Designing a minibinder for elongation factor P

The target is elongation factor P from the Parcubacteria group, possibly a single domain of it.

Target sequence: MSMLTMNDLRIGVAITHENEPYVVIWSDFMRTAMRKPVMRTKLRNLISGRILELTFKPGDKIPEADLARSKASYLYAQNNQHYFMDQTSYDQFFLSADQLGDQVKYLKEGLEVDVLNFENRPVTIQLPKKVGYLIKESPDAVKGDTTNNASKTAVLENGLEIKVPMFIKQGEKIIVKTDTGEYSARASE

Starting binder sequence: QFYMSNPEFVKKFPDEGPSSILFRLLLKHNQKEEAEEVIRVLRNSDVYEKLKKEYEEWKKENQ

The predicted pose of the binder on its target:
């Protein structure tokens, strides 16, 4: 078991707290006159998605969460449960919409994702930074609208609505940035 | 534990949609034995003939 100190608690570091995995989403090293420094943190519970605020002191030993990566393909959703097929065992598991958060809107049939596992339990996913989607619906361009900032709302194959340039047509494949939800480019194929 | 097998999955979700998605993904990953097990479990379902036909075509293309 790897033990961290307060100075190790940078954004993205995973720790175990009360037997559950957390990731550091914010930290602030604070030093006050005549007192030992502390590390203030905000931690996201990877199972529930809730945020916990903790302050650590010098000498605190913090168990690191051991997160293993695996690959899975997305299947479908029912009753706020999202099902995946593990790419090694081909067994299925699910994650709740609460565990997936805003990531759920990018999922489409067959999408390959990284899965983060805590003690052999899938707890969340990481989406590819860029994902290709087929345009299901795209309204006609408005006559006379020539600005580069002009955009329209298109519907992707998975139902996600996204702003795209006016020249994007139904049936095209586009690339979306999953960290921002923004149109990136046309797909070359 | 936290996983279910392919037979358990198709028994739990016998609808054409989920079972067909799983089947096609298994074939995409060249998982012949797993795909055969899925068809076997679904042999008395409405989707069987469709999946069986898809499997036979896949076998011709992947010999």
């Amino acid at each position: 078991m790897s033990m961290l100190t307060m100075n190790d608690l940078r954004i993205g570091v995973a720790i175990t707290h009360e037997n559950e995995p957390y990731v550091v989403i914010w930290s602030d090293f604070m030093r006050t006159a005549m007192r030992k420094p502390v590390m203030r943190t905000k931690l996201r519970n990877l199972i529930s998605g809730r945020i916990l605020e903790l302050t650590f002191k010098p000498g605190d030993k913090i168990p690191e969460a051991d997160l293993a990566r695996s690959k899975a393909s997305y299947l479908y959703a029912q009753n706020n449960q999202h099902y995946f097929m593990d790419q090694t065992s081909y067994d299925q598991f699910f994650l709740s919409a609460d565990q997936l958060g805003d990531q759920v809107k990018y999922l489409k049939e067959g999408l390959e994702v990284d899965v983060l596992n805590f003690e052999n339990r899938p707890v969340t996913i990481q989406l590819p930074k860029k994902v290709g989607y087929l345009i299901k619906e795209s309204p006609d361009a408005v006559k006379g609208d020539t600005t580069n900032n002009a955009s329209k709302t298109a519907v992707l194959e998975n139902g996600l609505e996204i702003k795209v340039p006016m020249f994007i047509k139904q049936g095209e494949k586009i690339i979306v940035k999953t960290d921002t939800g923004e149109y990136s480019a046309r797909a070359s194929e | 534990q936290f996983y279910m097998s392919n037979p358990e999955f198709v028994k739990k979700f016998p609808d054409e949609g989920p079972s067909s998605i799983l089947f096609r993904l298994l074939l995409k990953h060249n998982q012949k034995e797993e795909a055969e097990e899925v068809i076997r479990v679904l042999r008395n379902s409405d989707v069987y003939e469709k999946l069986k036909k898809e499997y036979e075509e896949w076998k011709k293309e992947n010999q």

All structures and outcomes here are computed predictions, plausible but untested by experiment.

1. What happens when the starting binder takes F13L's swap, F13->L, together with R24->H? A much weaker binder is expected, so the start remains the incumbent. Binder F13 lies against target Y76, Q78 and Y83, while R24 has no consistent partner. The candidate cannot be placed reliably on the target, perhaps because leucine covers that aromatic patch less well.

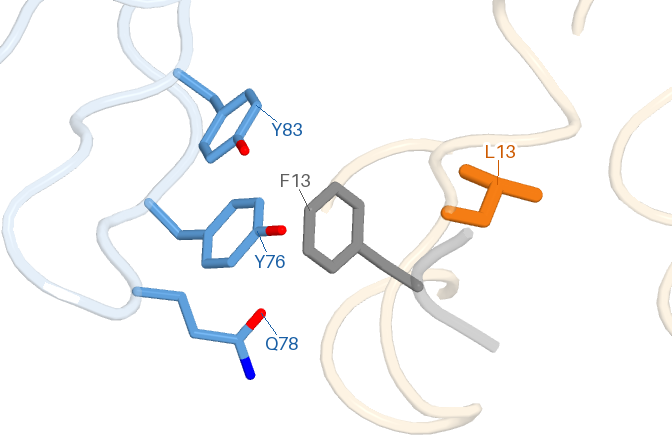
F13->L is overlaid on the incumbent's pose near target Y76, Q78 and Y83, with the old side chain gray, the new one orange and target residues blue. In every panel, a dashed line is a polar contact in that particular model; some don't hold up in repeat predictions, and the text doesn't count them.

2. How do G17->E and L25->M, both in the binder's second helix, fare? This candidate is expected to be a stronger binder and becomes the incumbent. Binder M25 keeps leucine's contacts with target L75 and M85 and also reaches S73, E109 and G110, while binder H29 gains target M85. Position 17 stays without a steady partner, so methionine's flexible reach is the likelier cause, though neither mutation is tested alone.

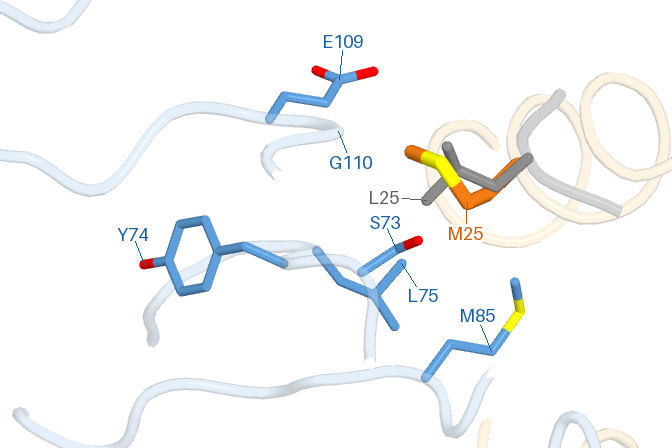
L25->M is shown among target S73, L75, M85, E109 and G110.

3. What about Y3->H with P18->D? The pair is expected to bind far more weakly and is dropped. Binder Y3, in the opening loop, rests on target D91, F93 and P122, and binder P18 meets target Y76. No dependable binding mode emerges. A smaller, more polar ring and a charge beside the target's tyrosine could each contribute.

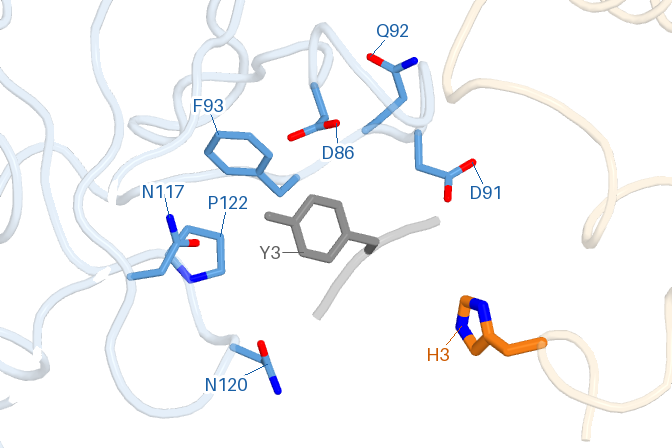
Y3->H is superimposed on the incumbent's pose beside target D91, F93 and P122.

4. Does combining D15->Y and R24->P change the picture? Yes, the expectation is a much weaker binder, and the incumbent stays. Binder D15 only grazes target Q78, but R24 now forms a salt bridge with target E109. Proline removes that charge and may distort the second helix, which could explain why the candidate's placement is uncertain.

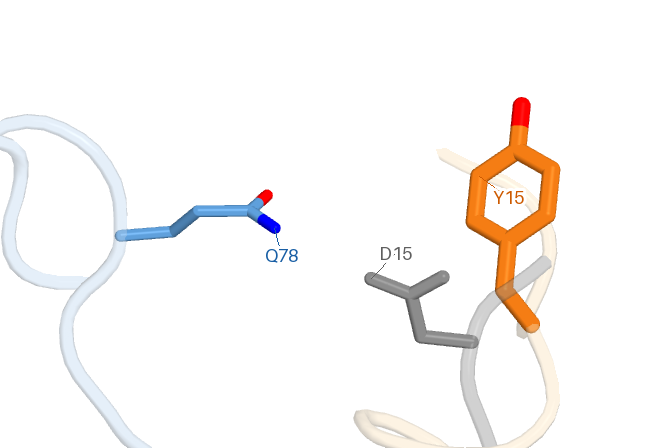
D15->Y appears near target Q78, laid over the incumbent's pose.

5. What follows from F2->L and Y3->L in the opening loop? Predicted binding is far weaker, and neither is kept. Binder F2 leans on target R121, and Y3 on target D91, F93 and P122. With no trustworthy pose for the candidate, one can only infer that flat rings supply something here that hydrophobicity alone does not.

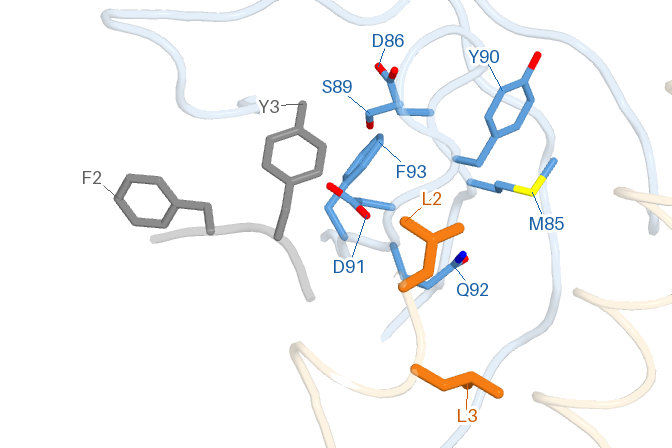
Y3->L and F2->L are overlaid on the incumbent's pose near target D91, Q92 and F93.

6. How does the binder respond to Y3->F and L22->Q? It is expected to become a much weaker binder, so the incumbent stands. Position 3 keeps a ring but loses its hydroxyl, while binder L22, which touches target Q92, turns polar. The modelled complex is too uncertain to show which change matters.

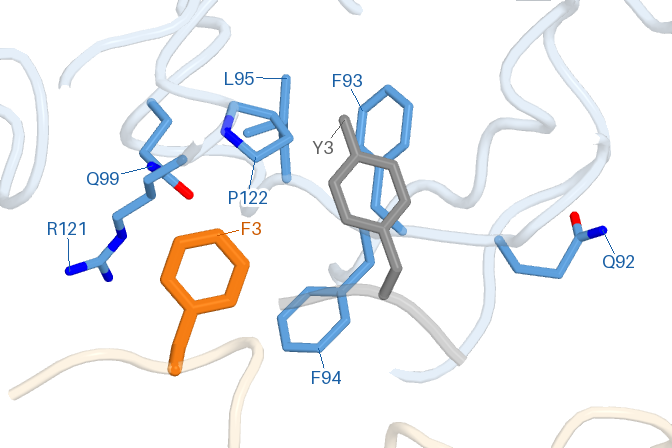
Y3->F is placed on the incumbent's pose with target Q92, F93, R121 and P122.

7. What do F2->R and F13->M do together? They are expected to give a far weaker binder and are discarded. Arginine brings a positive charge to the position facing target R121, and methionine replaces the ring lying against target Q78 and Y83. Repulsion and lost packing are both plausible, although the candidate has no reliable pose to inspect.

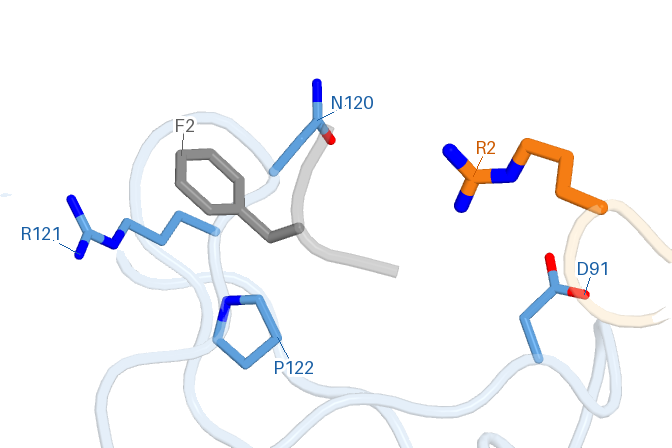
F2->R is superimposed on the incumbent's pose near target N120, R121 and P122.

8. And if F13->M is paired with F2->Y? Again a much weaker binder is expected, leaving the incumbent in place. Tyrosine preserves an uncharged ring for target R121, yet no convincing complex forms. Suspicion therefore falls on the shared loss of binder F13, though that mutation is never isolated.

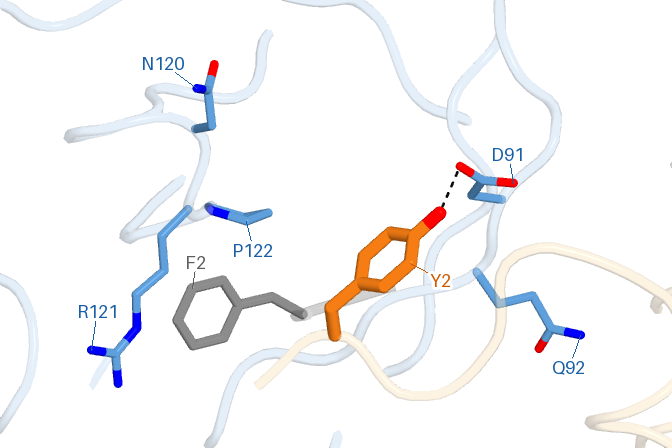
F2->Y is shown with target D91, N120, R121 and P122.

9. Where do M4->R and F9->Y lead? The candidate is expected to bind much more weakly and is set aside. In the incumbent, M4 makes a backbone-to-backbone hydrogen bond with target Q92, and F9, in the first helix, nestles among target L75, Y76, Y83 and Q92. Both replacements merely brush Q92, and binder F13 loses target Y83, although binder I21 gains target Y76. The added hydroxyl may fit poorly there, or arginine may unsettle the backbone pairing.

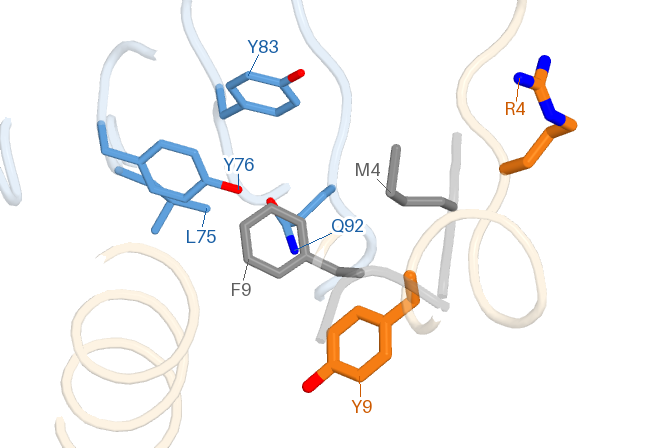
F9->Y and M4->R appear beside target L75, Y76, Y83 and Q92.

10. What is the effect of F9->G with M25->I? Expected binding is far weaker, so nothing carries forward. Glycine removes the ring that meets target Y83 and its neighbors, and tends to loosen helices. Branched isoleucine lacks methionine's reach toward target S73 and G110. Either could account for the lack of a well-defined pose.

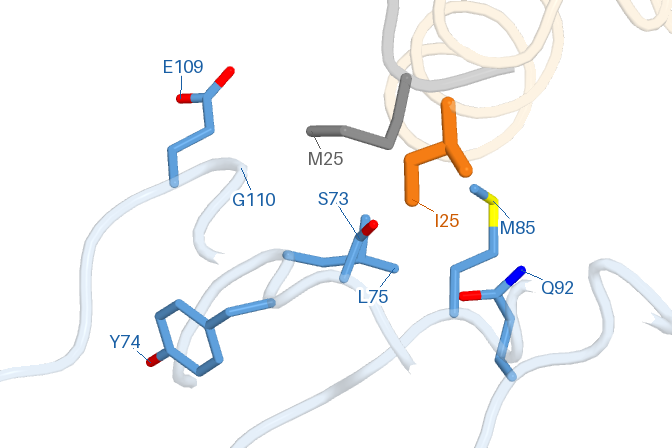
M25->I is laid over the incumbent's pose among target S73, L75, M85 and G110.

11. How does a candidate with N6->P and H29->F compare? A stronger binder is expected, and both mutations enter the incumbent. Binder P6 trades a hydrogen bond to target Q92 for contact with target Y90. Binder F29 gives up a hydrogen bond to target S73 but still covers M85, Q87 and Y90. Elsewhere, binder E17 gains target Y76 and binder L26 loses target M85. Nonpolar packing around Y90 may outweigh the lost bonds, and proline may steady the first helix's start.

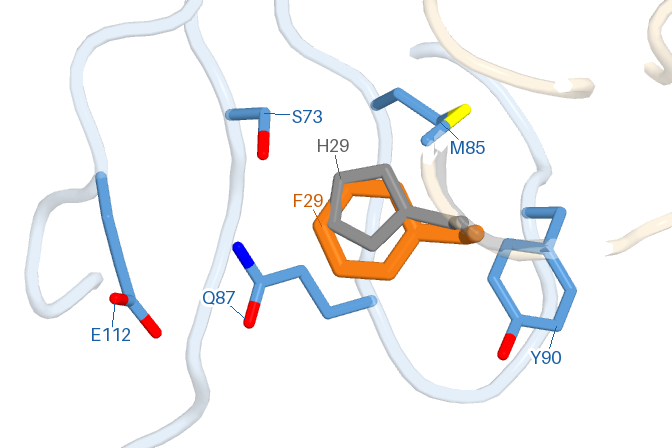
H29->F is shown with target S73, M85, Q87 and Y90.

12. What comes of E17->K and L22->I? The result is expected to be a much weaker binder and is not retained. Binder K17 loses glutamate's contact with target Y76, while I22 keeps target Q92 and adds M85. Despite other gains, including a hydrogen bond from binder Y3 to target N117, binder F13 leaves target Q78 and Y83 and binder M4 loses its packing against Q92. Those losses may matter more.

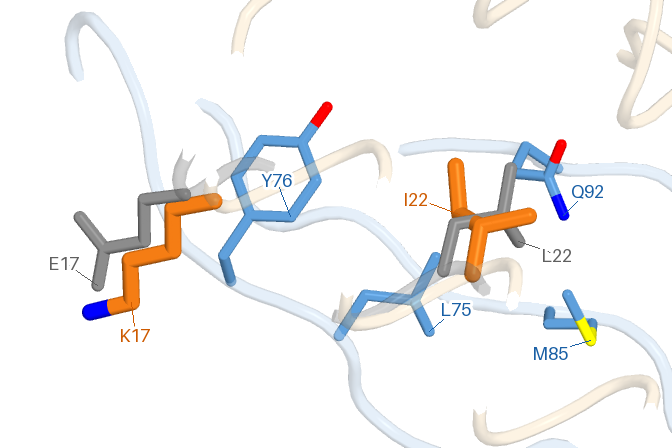
L22->I and E17->K appear near target L75, Y76, M85 and Q92.

13. What if the first helix carries P6->S and F9->N? Far weaker binding is predicted, and the incumbent holds. Binder P6 touches target Y90, and F9 sits against target Y83 and Q92. Small polar replacements probably cover these target tyrosines poorly, but the candidate's position is too doubtful to confirm it.

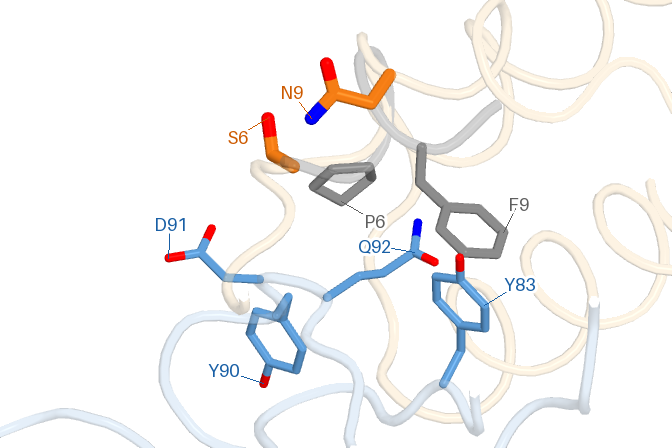
F9->N and P6->S are shown beside target Y83, Y90 and Q92.

14. How do P18->F and L22->W play out? This pair is expected to make a much weaker binder and is left behind. Binder F18 extends from target Y76 to Q78, and W22 adds target L75 and M85 to Q92. Yet the surrounding contacts shift as in candidate 12, with binder F13 and M4 losing their packing. The bulkier rings may gain their new contacts by displacing more useful ones.

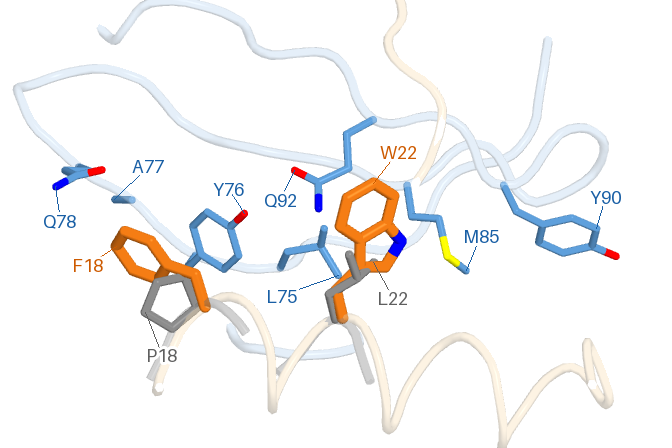
L22->W and P18->F appear among target L75, Y76, Q78, M85 and Q92.

15. What do M25->E and E34->K bring? The candidate is expected to be a stronger binder and takes over as incumbent. Binder E25 loses target G110 but stays against S73, L75 and M85, and now hydrogen-bonds to S73. Binder K34, in the third helix, reaches target Y90 where glutamate had no steady partner, and binder L26 regains target M85. Both new side chains may pack through their carbon stems, and the credit cannot be divided.

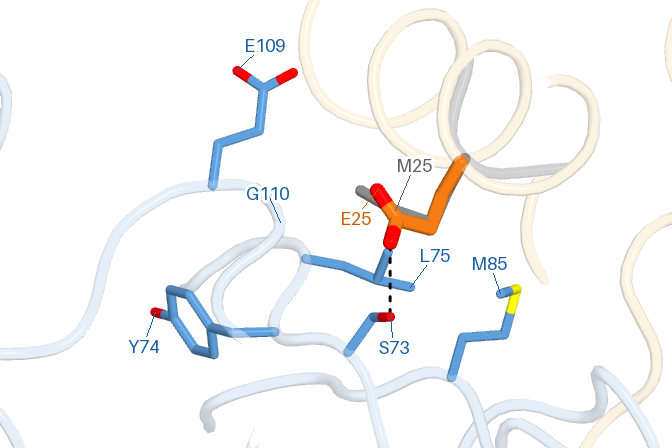
M25->E is shown with target S73, L75, M85 and G110.

16. What happens with L26->V and K34->L? A far weaker binder is expected, so both are dropped. In the incumbent, L26 meets target M85 and K34 meets target Y90. The shorter replacements may fall short of these partners, though there is no credible pose in which to check.

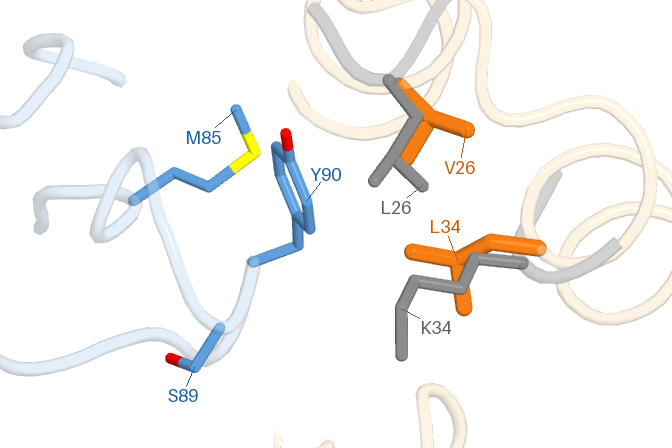
K34->L and L26->V are overlaid on the incumbent's pose near target M85, S89 and Y90.

17. How about Y3->D with F29->I? Predicted binding weakens sharply, and the incumbent is unchanged. Aspartate replaces the ring against target F93 and P122 and could repel target D91. Isoleucine offers no flat face to target M85, Q87 and Y90. Both explanations are inferences, since the candidate's placement is unresolved.

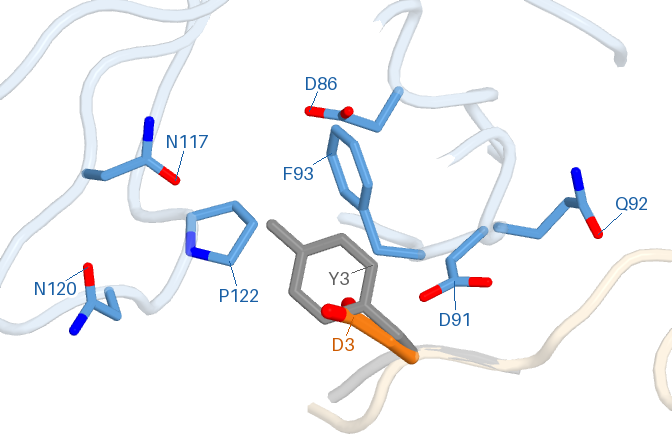
Y3->D appears beside target D91, F93, N117 and P122.

18. What results from E17->K with I21->V? The candidate is expected to be a much weaker binder and is not adopted. Binder E17 touches target Y76, and I21 rests against target L75 and E109. No reliable complex emerges. Valine may be too short, but E17->K also appears in candidate 12, so either could be responsible.

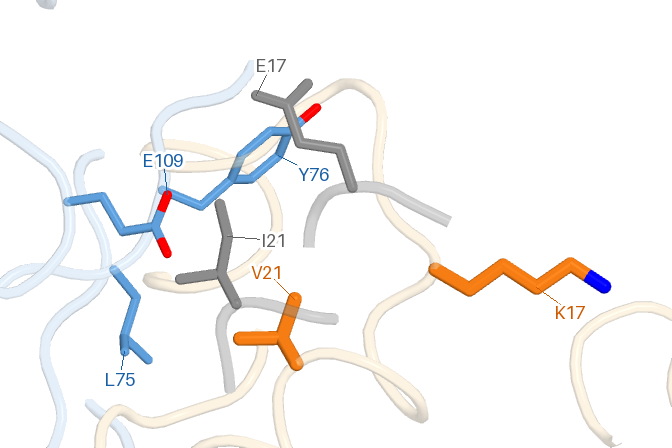
I21->V and E17->K are superimposed on the incumbent's pose near target L75, Y76 and E109.

The best design overall is candidate 15, which is expected to be a far stronger binder than the start and has a confidently modelled interface. It carries N6->P, G17->E, L25->E (by way of methionine), H29->F and E34->K.

Final binder sequence: QFYMSPPEFVKKFPDEEPSSILFRELLKFNQKEKAEEVIRVLRNSDVYEKLKKEYEEWKKENQ

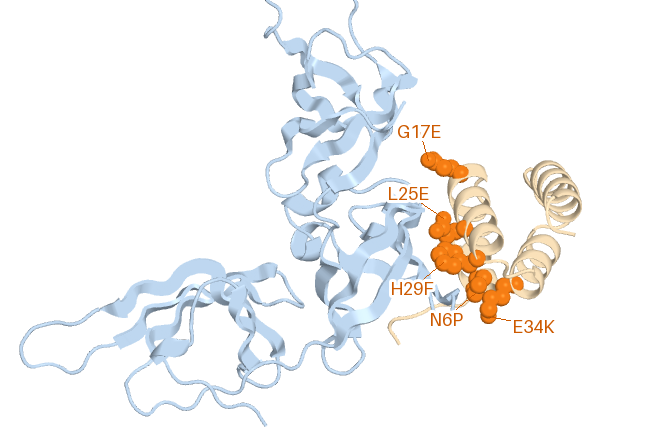
The whole final complex shows the target in pale blue and the binder in pale orange, with side chains that differ from the start as orange spheres.

The predictions favor a binder that lays aromatic rings across the target's strands: F2 against target R121, Y3 against D91, F93 and P122, F9 against Y83 and Q92, F13 against Q78 and Y83, and F29 against M85, Q87 and Y90. They also favor keeping the backbone hydrogen bond between binder M4 and target Q92, with the binder's medium-sized nonpolar I21, L22 and L26 facing target L75, Q92 and M85 respectively.

Around these, the favored design sets binder E17 and P18 against target Y76, and binder Q31 and K34 against target Y90. Its polar links join binder E25 to target S73, R24 to target E109, and K28 to the backbone of target G110. Binder P6 is retained too, though without a steady contact in the final complex.

The predictions argue against replacing the rings with smaller or polar side chains, shortening the helix's nonpolar residues, putting proline in mid-helix, or adding contacts at the expense of binder F13 and M4. Because the mutations come in pairs, these broad patterns are firmer than the verdict on any single substitution.